# Shaping a minibinder against a helical inclusion protein

A methionine, flexible and hydrophobic, lies in the middle of a helical surface edged with charged residues. This is the binding site on the target, a Bacteroidota protein annotated as a viral A-type inclusion protein, of which the sequence here may be a single domain.

Target sequence: MKYLFFFLAASLLVLTACNNNDSKKDTASAETVLADSLNKQVDDVHIKGMAKMARLSKMQQRTQQLLDSLGKLPAKARQAATPVKEELEGLLKELNYADFAMDKWMTEFYVDHKDTLKDNLSARIEYLRSQQTVAGKVTDAILGSLQKGDSLLQRIR

Starting design, an 85-residue minibinder: MSEEEELAKKNIKLLKKIKKDLKKELKELEEENKKKPSEKKEKKIRRIKVFIEEIKIIIEYLKENPSNATDQLATFLENYAGYKQ

Computed backbone of the complex, before any changes:
């Protein structure tokens, strides 16, 4: 079934070529279709990552609240809480990195480099493939920090 | 027109109004930042530009399929409401 869908997509591309001789125009049309498809794939990754950001922000707040509470303990209890404090600090650092990475990537891709390399489709295709990888790593950082946070916060009250 | 198509149409109208409001805010903030540059304004400018691009993406998904991007739309609206406060 999966391979049938690939064959149908390839057949559509051949039909749009209209049985023309191999030419620079036909190659440029195929590159345009590929670039648009890759750009949409980057958009899809971004939309999925965006769905996690409200939850990430709430976890940042909760983690900071717990750290503040530990800081208010009497000295002996505060010393005994050092292992949990270190886990919460590590979690907060990972959450903050994921937040920063998403903001940085969105700004670079959608603002600073909007429509980059439009005059060189071959280079733009390579750029868009690389951006899918970068966006995937940003999404992984978001999901990984949230999963770590869920595990840690369940273990401590 | 189905209920899903009518809801998508209403959501697209809402997103277009938010985009128009954001573009107006962006223009005003860019003029202010020209006169008195600051890192706070520059970060806000970049945030507004990202909101505008997110709206464009969600509108495209709704146009392709009226039931598309429902979770992403809800997340955007939550983030935008928080930004307005």
């Amino acid at each position: 079934m999966k391979y049938l869908f690939f064959f149908l997509a390839a057949s559509l591309l051949v039909l749009t070529a209209c049985n023309n001789n191999d030419s620079k125009k036909d190659t440029a049309s195929a590159e345009t279709v590929l670039a648009d498809s890759l750009n949409k794939q980057v958009d899809d990754v971004h939309i999925k990552g965006m769905a996690k950001m409200a939850r990430l922000s709430k976890m940042q707040q909760r983690t900071q609240q717990l750290l503040d509470s530990l800081g208010k303990l009497p000295a002996k209890a505060r010393q005994a809480a050092t292992p949990v404090k270190e886990e919460l600090e590590g979690l907060l650092k990972e959450l903050n990195y994921a937040d920063f990475a998403m903001d940085k990537w969105m700004t670079e891709f959608y603002v600073d480099h909007k429509d980059t390399l439009k005059d060189n489709l071959s280079a733009r295709i390579e750029y868009l493939r690389s951006q899918q990888t970068v966006a995937g790593k940003v999404t992984d950082a978001i999901l990984g920090s949230l999963q770590k946070g869920d595990s840690l916060l369940q273990r401590i009250r | 027109m189905s209920e899903e198509e009518e809801l998508a149409k209403k959501n697209i109208k809402l997103l277009k109004k938010i985009k128009k409001d954001l573009k107006k805010e962006l223009k005003e903030l860019e003029e202010e930042n020209k006169k008195k540059p600051s890192e706070k304004k520059e970060k806000k400018i970049r945030r507004i530009k990202v909101f505008i691009e997110e709206i464009k993406i969600i509108i495209e998904y709704l146009k392709e399929n009226p039931s598309n991007a429902t979770d992403q739309l809800a997340t955007f609206l939550e983030n935008y409401a928080g930004y307005k406060q």

All structures and binding effects described here are computed, and none is measured.

That methionine is the target's Met50. The binder's second helix runs past it, from the target's Thr107 and Val111 to Ile47 and Asp44, while the third helix meets the target's Ile47 and Ala51. Each mutant carries one replacement in the binder and is compared with the template, meaning the best design so far.

## Along the second helix

With the starting design as the baseline, p.Ile58Val keeps predicted affinity about level. The binder's Ile58 only grazes the target's Ile47 and Met50, and valine, one carbon shorter, makes no lasting contact. The hydrogen bond from the binder's Tyr61 to the target's Asp44 also disappears. Position 58 seems to contribute little, and the template stays unchanged.

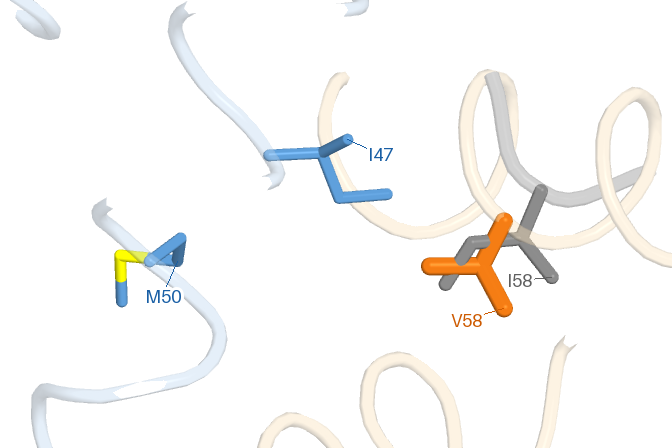
The p.Ile58Val replacement beside the target's Ile47 and Met50, with the old side chain in gray, the new one in orange and target residues in blue. Only one of the repeated predictions is pictured each time, with dashes for its possible hydrogen bonds; some don't hold up in repeat predictions, and the text doesn't count them.

The predicted effect of p.Tyr61Lys is that binding gets weaker. The binder's Tyr61 hydrogen-bonds to the side chain and backbone of the target's Asp44 and rests against Asp44 and Ile47. The lysine mutant cannot be placed on the target with confidence. A positive charge looks attractive near an aspartate, but it apparently does not make up for tyrosine's mix of packing and hydrogen bonding.

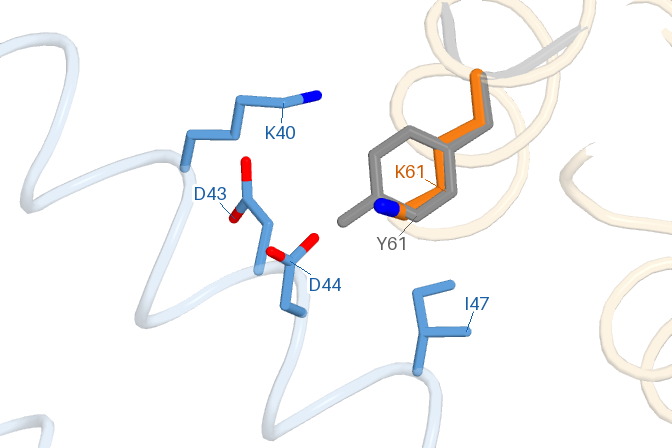
The p.Tyr61Lys mutant laid onto the earlier design's pose, with the target's Lys40, Asp43, Asp44 and Ile47.

Introducing p.Arg46Trp is expected to lower binding sharply. The binder's Arg46 lies against the target's Thr107, and with tryptophan there is no reliable bound arrangement. A broad, rigid ring may fit poorly where a flexible, charged chain lies easily.

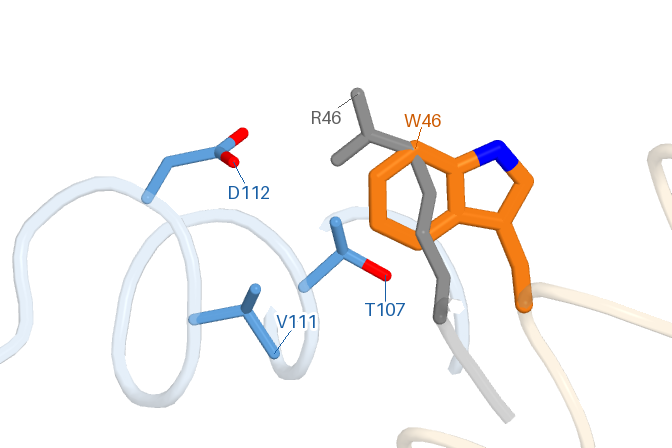
The p.Arg46Trp replacement near the target's Thr107, Val111 and Asp112.

When p.Arg46Tyr is introduced into the template, modelled binding declines. Again the arginine's contact with the target's Thr107 gives way to an uncertain placement. Both aromatic replacements remove a positive charge near the target's Asp112, which may matter, although the template shows no salt bridge there. Arg46 stays.

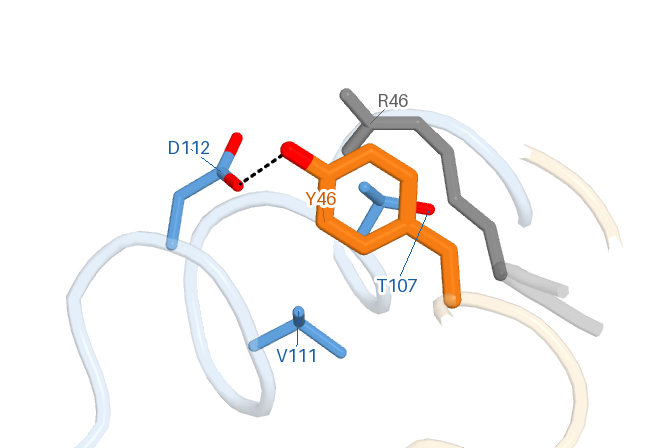
The p.Arg46Tyr replacement with the target's Thr107, Val111 and Asp112.

Against the same baseline, p.Glu54Ser lowers predicted affinity. Although charged, the binder's Glu54 uses its length to lie against the target's His46 and Met50. Serine is probably too short to cover them, but this mutant's position on the target is too uncertain to confirm that. Glutamate is retained.

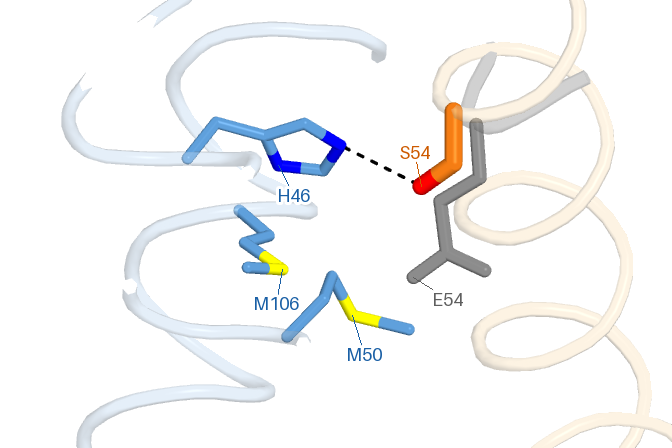
The p.Glu54Ser replacement facing the target's His46, Met50 and Met106.

## Around the target's Ala51 and Ile47

The computed effect of p.Thr75Ser is that binding gets stronger. The binder's Thr75 sits against the target's Ala51, whereas serine hydrogen-bonds to the backbone of the target's Met50 and Ala54. Nearby, the binder's Asp71 now touches Ala51, and its Gln72 bonds to the backbone of the target's Ile47. Removing a methyl group plausibly lets the hydroxyl approach the target helix more closely. This mutant becomes the template.

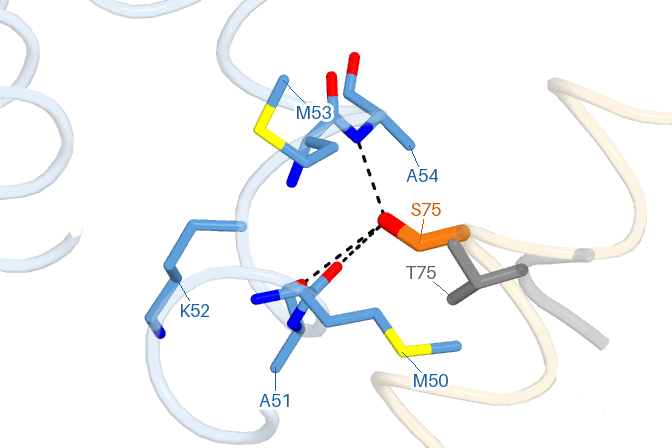
The p.Thr75Ser replacement alongside the target's Met50, Ala51, Lys52, Met53 and Ala54.

Introducing p.Tyr61His is predicted to lower binding. In the new template, the binder's Tyr61 hydrogen-bonds to the target's Lys40 and Asp44 while resting on Ile47. Histidine keeps only the Ile47 contact, and the backbone bond made by the binder's Gln72 is lost too. The smaller ring seems unable to reach the polar partners, so tyrosine remains.

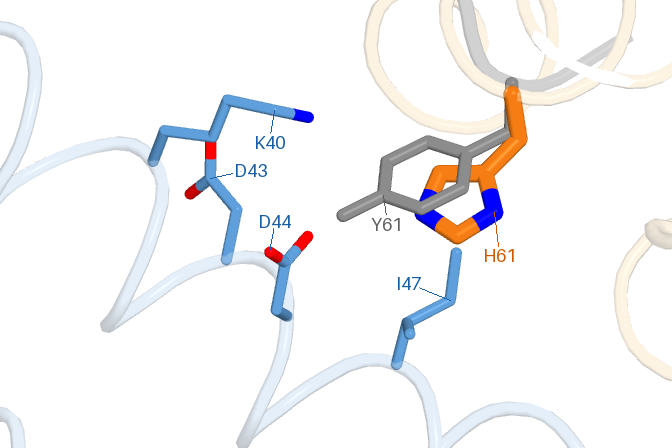
The p.Tyr61His replacement among the target's Lys40, Asp43, Asp44 and Ile47.

## The Met53 and Ala54 patch

When p.Asn79Met is introduced into the template, predicted binding improves. The binder's Asn79 hardly reaches the target's Met53, while methionine packs against both Met53 and Ala54. Contact with the target's Ala51 passes from the binder's Asp71 to Ser75. A longer, nonpolar chain probably suits this hydrophobic patch better than a short amide. The template now carries Ser75 and Met79.

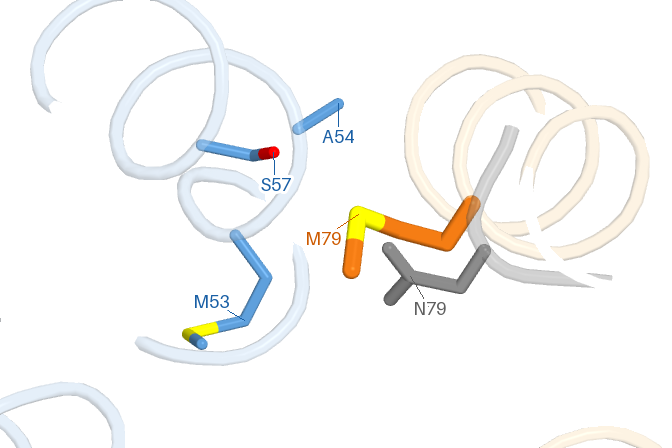
The p.Asn79Met replacement near the target's Met53, Ala54 and Ser57.

## The Asp44 and Ile47 edge

Relative to this template, p.Tyr61Arg keeps predicted affinity near baseline. Tyrosine hydrogen-bonds to the target's Asp44 and touches Ile47. Arginine forms a salt bridge with Asp44 and lies against Ile47 and Lys40, though this brings it near the like charge of Lys40. Elsewhere, the changes include a new hydrogen bond from the binder's Glu54 to the target's His46, and the binder's Met79 leaving the target's Ala54. Arginine appears to fill both of tyrosine's roles with no net advantage, and it is not adopted.

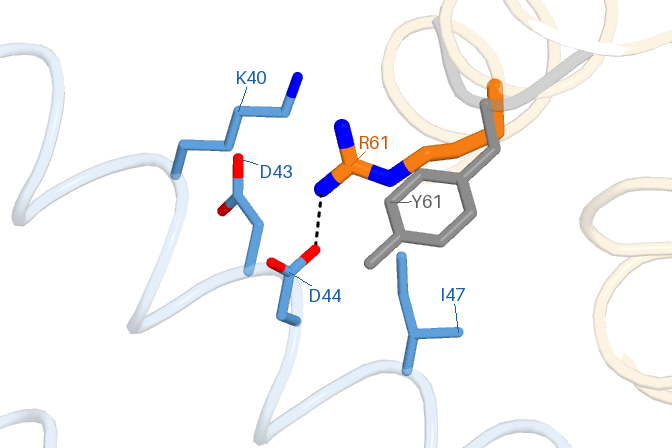
The p.Tyr61Arg replacement with the target's Lys40, Asp43, Asp44 and Ile47.

The expected effect of p.Gln72Trp is that binding gets neither stronger nor weaker. Like the binder's Gln72, tryptophan rests on the target's Ile47 and Ala51, and it adds a hydrogen bond to the Ile47 backbone. The binder's Arg46, Val50 and Glu53 gain contacts with the target's Asp112, Val111 and Lys114, respectively, while Met79 slips off the target's Ala54. The ring seems to be accommodated without covering any new target residue itself. The template is unchanged.

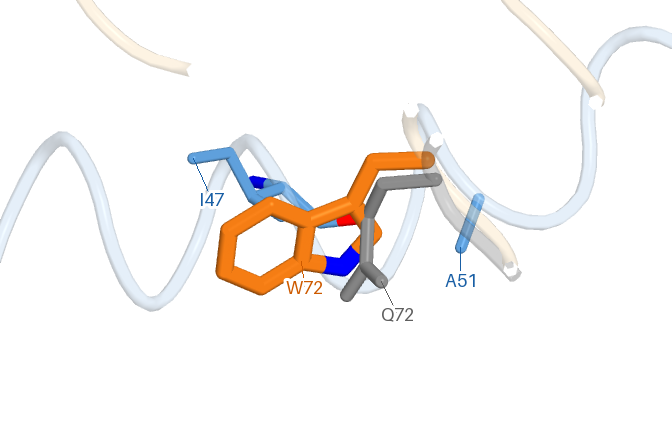
The p.Gln72Trp replacement over the target's Ile47 and Ala51.

Introducing p.Tyr61Lys, this time alongside Ser75 and Met79, is predicted to lower binding greatly. Tyrosine's contacts with the target's Asp44 and Ile47 vanish, and lysine finds no stable partner. New contacts from the binder's Glu54 to the target's His46, and from Met79 to the target's Met50, do not compensate. Given the arginine result, charge alone seems insufficient, and arginine's flat tip may be what lets it stand in for a ring.

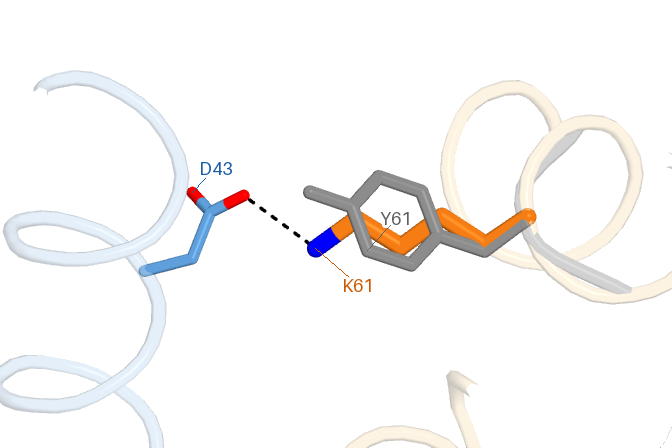
The p.Tyr61Lys replacement near the target's Asp43, with the old binder laid onto the new pose.

When p.Tyr61Trp is introduced into the template, computed binding declines. Tryptophan still touches the target's Ile47 but lacks tyrosine's bond to Asp44, and the binder's Met79 loses the target's Ala54. As with histidine, an aromatic ring without the polar contact appears to fall short. Tyr61 is kept.

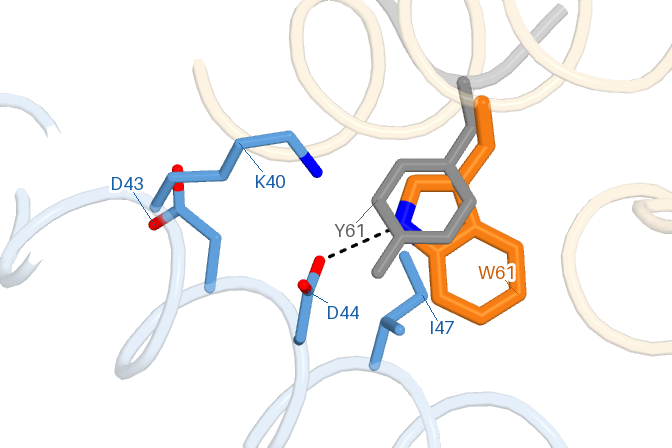
The p.Tyr61Trp replacement beside the target's Lys40, Asp43, Asp44 and Ile47.

## Along the third helix

With the template as the baseline, p.Glu78Ala leaves predicted affinity about the same. The binder's Glu78 touches the target's Ala54 and forms a salt bridge with Lys58, and alanine does neither. The binder's Ser75 and Met79 also lose some packing, while its Arg46 and Arg47 gain salt bridges to the target's Asp112 and Asp103. These changes may offset one another, or the Lys58 bridge may simply be worth little. The replacement is not carried forward.

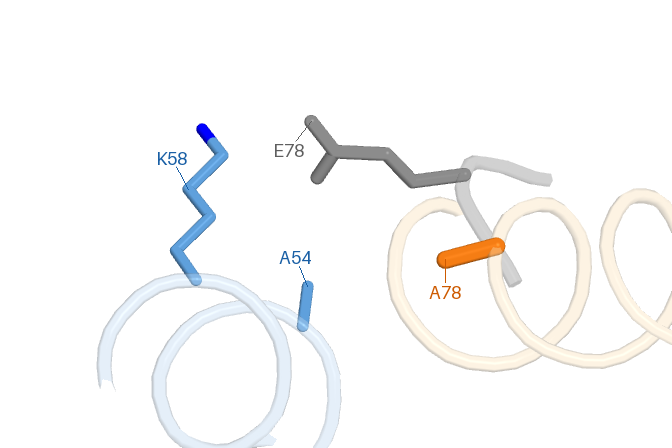
The p.Glu78Ala replacement opposite the target's Ala54 and Lys58.

The predicted effect of p.Ser75Lys is that binding gets much weaker. The binder's Ser75 bonds to the backbone of the target's Met50 and Ala54 and touches Ala51. Lysine instead extends over the target's Met53 and Ala54 to hydrogen-bond with Ser57. Despite some gains on the second helix, the binder's Glu78 and Met79 both lose Ala54, and the bridge to the target's Lys58 breaks. Together with the threonine comparison, this suggests a tight spot where a small side chain lets the helices meet. Serine stays.

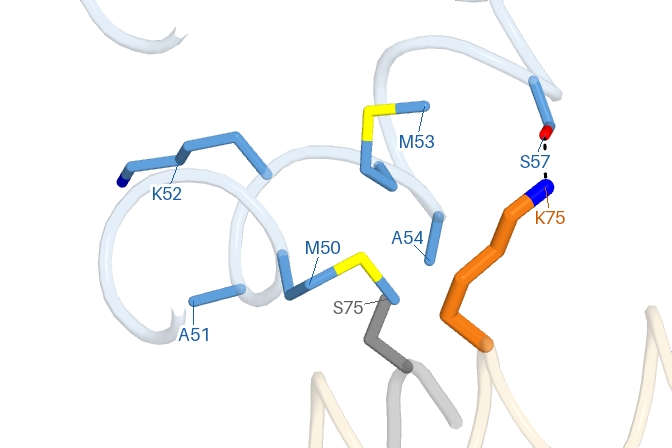
The p.Ser75Lys replacement along the target's Met50, Ala51, Lys52, Met53, Ala54 and Ser57.

Introducing p.Gln72Leu is predicted to raise binding substantially. The binder's Gln72 touches the target's Ile47 and Ala51, and leucine keeps both while also reaching Met50. The binder's Arg46, Val50 and Glu53 gain the same contacts as in the Trp72 mutant, so those alone are unlikely to explain the improvement. A compact, branched hydrophobic group probably fits this nonpolar patch better than an amide or a broad ring.

The gain comes even though the binder's Glu54 leaves the target's Met50, Tyr61 loses its bond to the target's Asp44, and Glu78 loses its bridge to the target's Lys58. This mutant becomes the template.

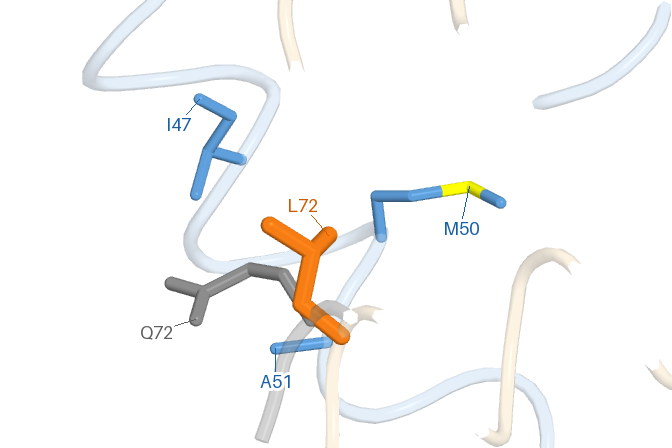
The p.Gln72Leu replacement against the target's Ile47, Met50 and Ala51.

## The whole interface

The best design overall combines p.Thr75Ser, p.Asn79Met and p.Gln72Leu, all on the third helix. Its modelled interface is confident, and its predicted binding is far better than that of the starting design.

Final design: MSEEEELAKKNIKLLKKIKKDLKKELKELEEENKKKPSEKKEKKIRRIKVFIEEIKIIIEYLKENPSNATDLLASFLEMYAGYKQ

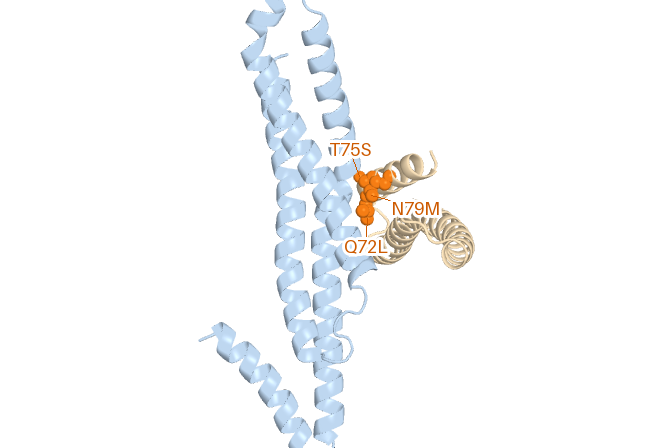
The final complex, with the target in pale blue, the binder in pale orange and the side chains that differ from the start as orange spheres.

## What this target wants from a binder

The predictions favor close, nonpolar packing around the target's Met50. Binder position 72 does best with leucine, covering the target's Ile47, Met50 and Ala51. Position 75 favors a small serine that can hydrogen-bond to the target's backbone. Position 79 favors a flexible methionine, which in the final model lies on the target's Met50 and Met106, having shifted from Met53 and Ala54. The binder's Phe76, never varied, also touches Met50.

On the second helix, the predictions favor keeping Arg46, which ends up against the target's Thr107 and Val111 and paired with Asp112, and Glu54, which meets the target's His46 and Met106. Position 61 suits tyrosine or arginine. Both can touch the target's Ile47 while reaching Asp44, though the final model retains only the Ile47 contact. The binder's Val50 and Ile57 add further packing, and its Arg47, Glu53 and Glu64 pair with the target's Asp103, Lys114 and Lys40, but none of these is tested by replacement.

Valine at binder position 58, alanine at 78 and tryptophan at 72 make little predicted difference. The models argue against tryptophan or tyrosine at 46, serine at 54, lysine, histidine or tryptophan at 61, and a long, charged lysine at 75.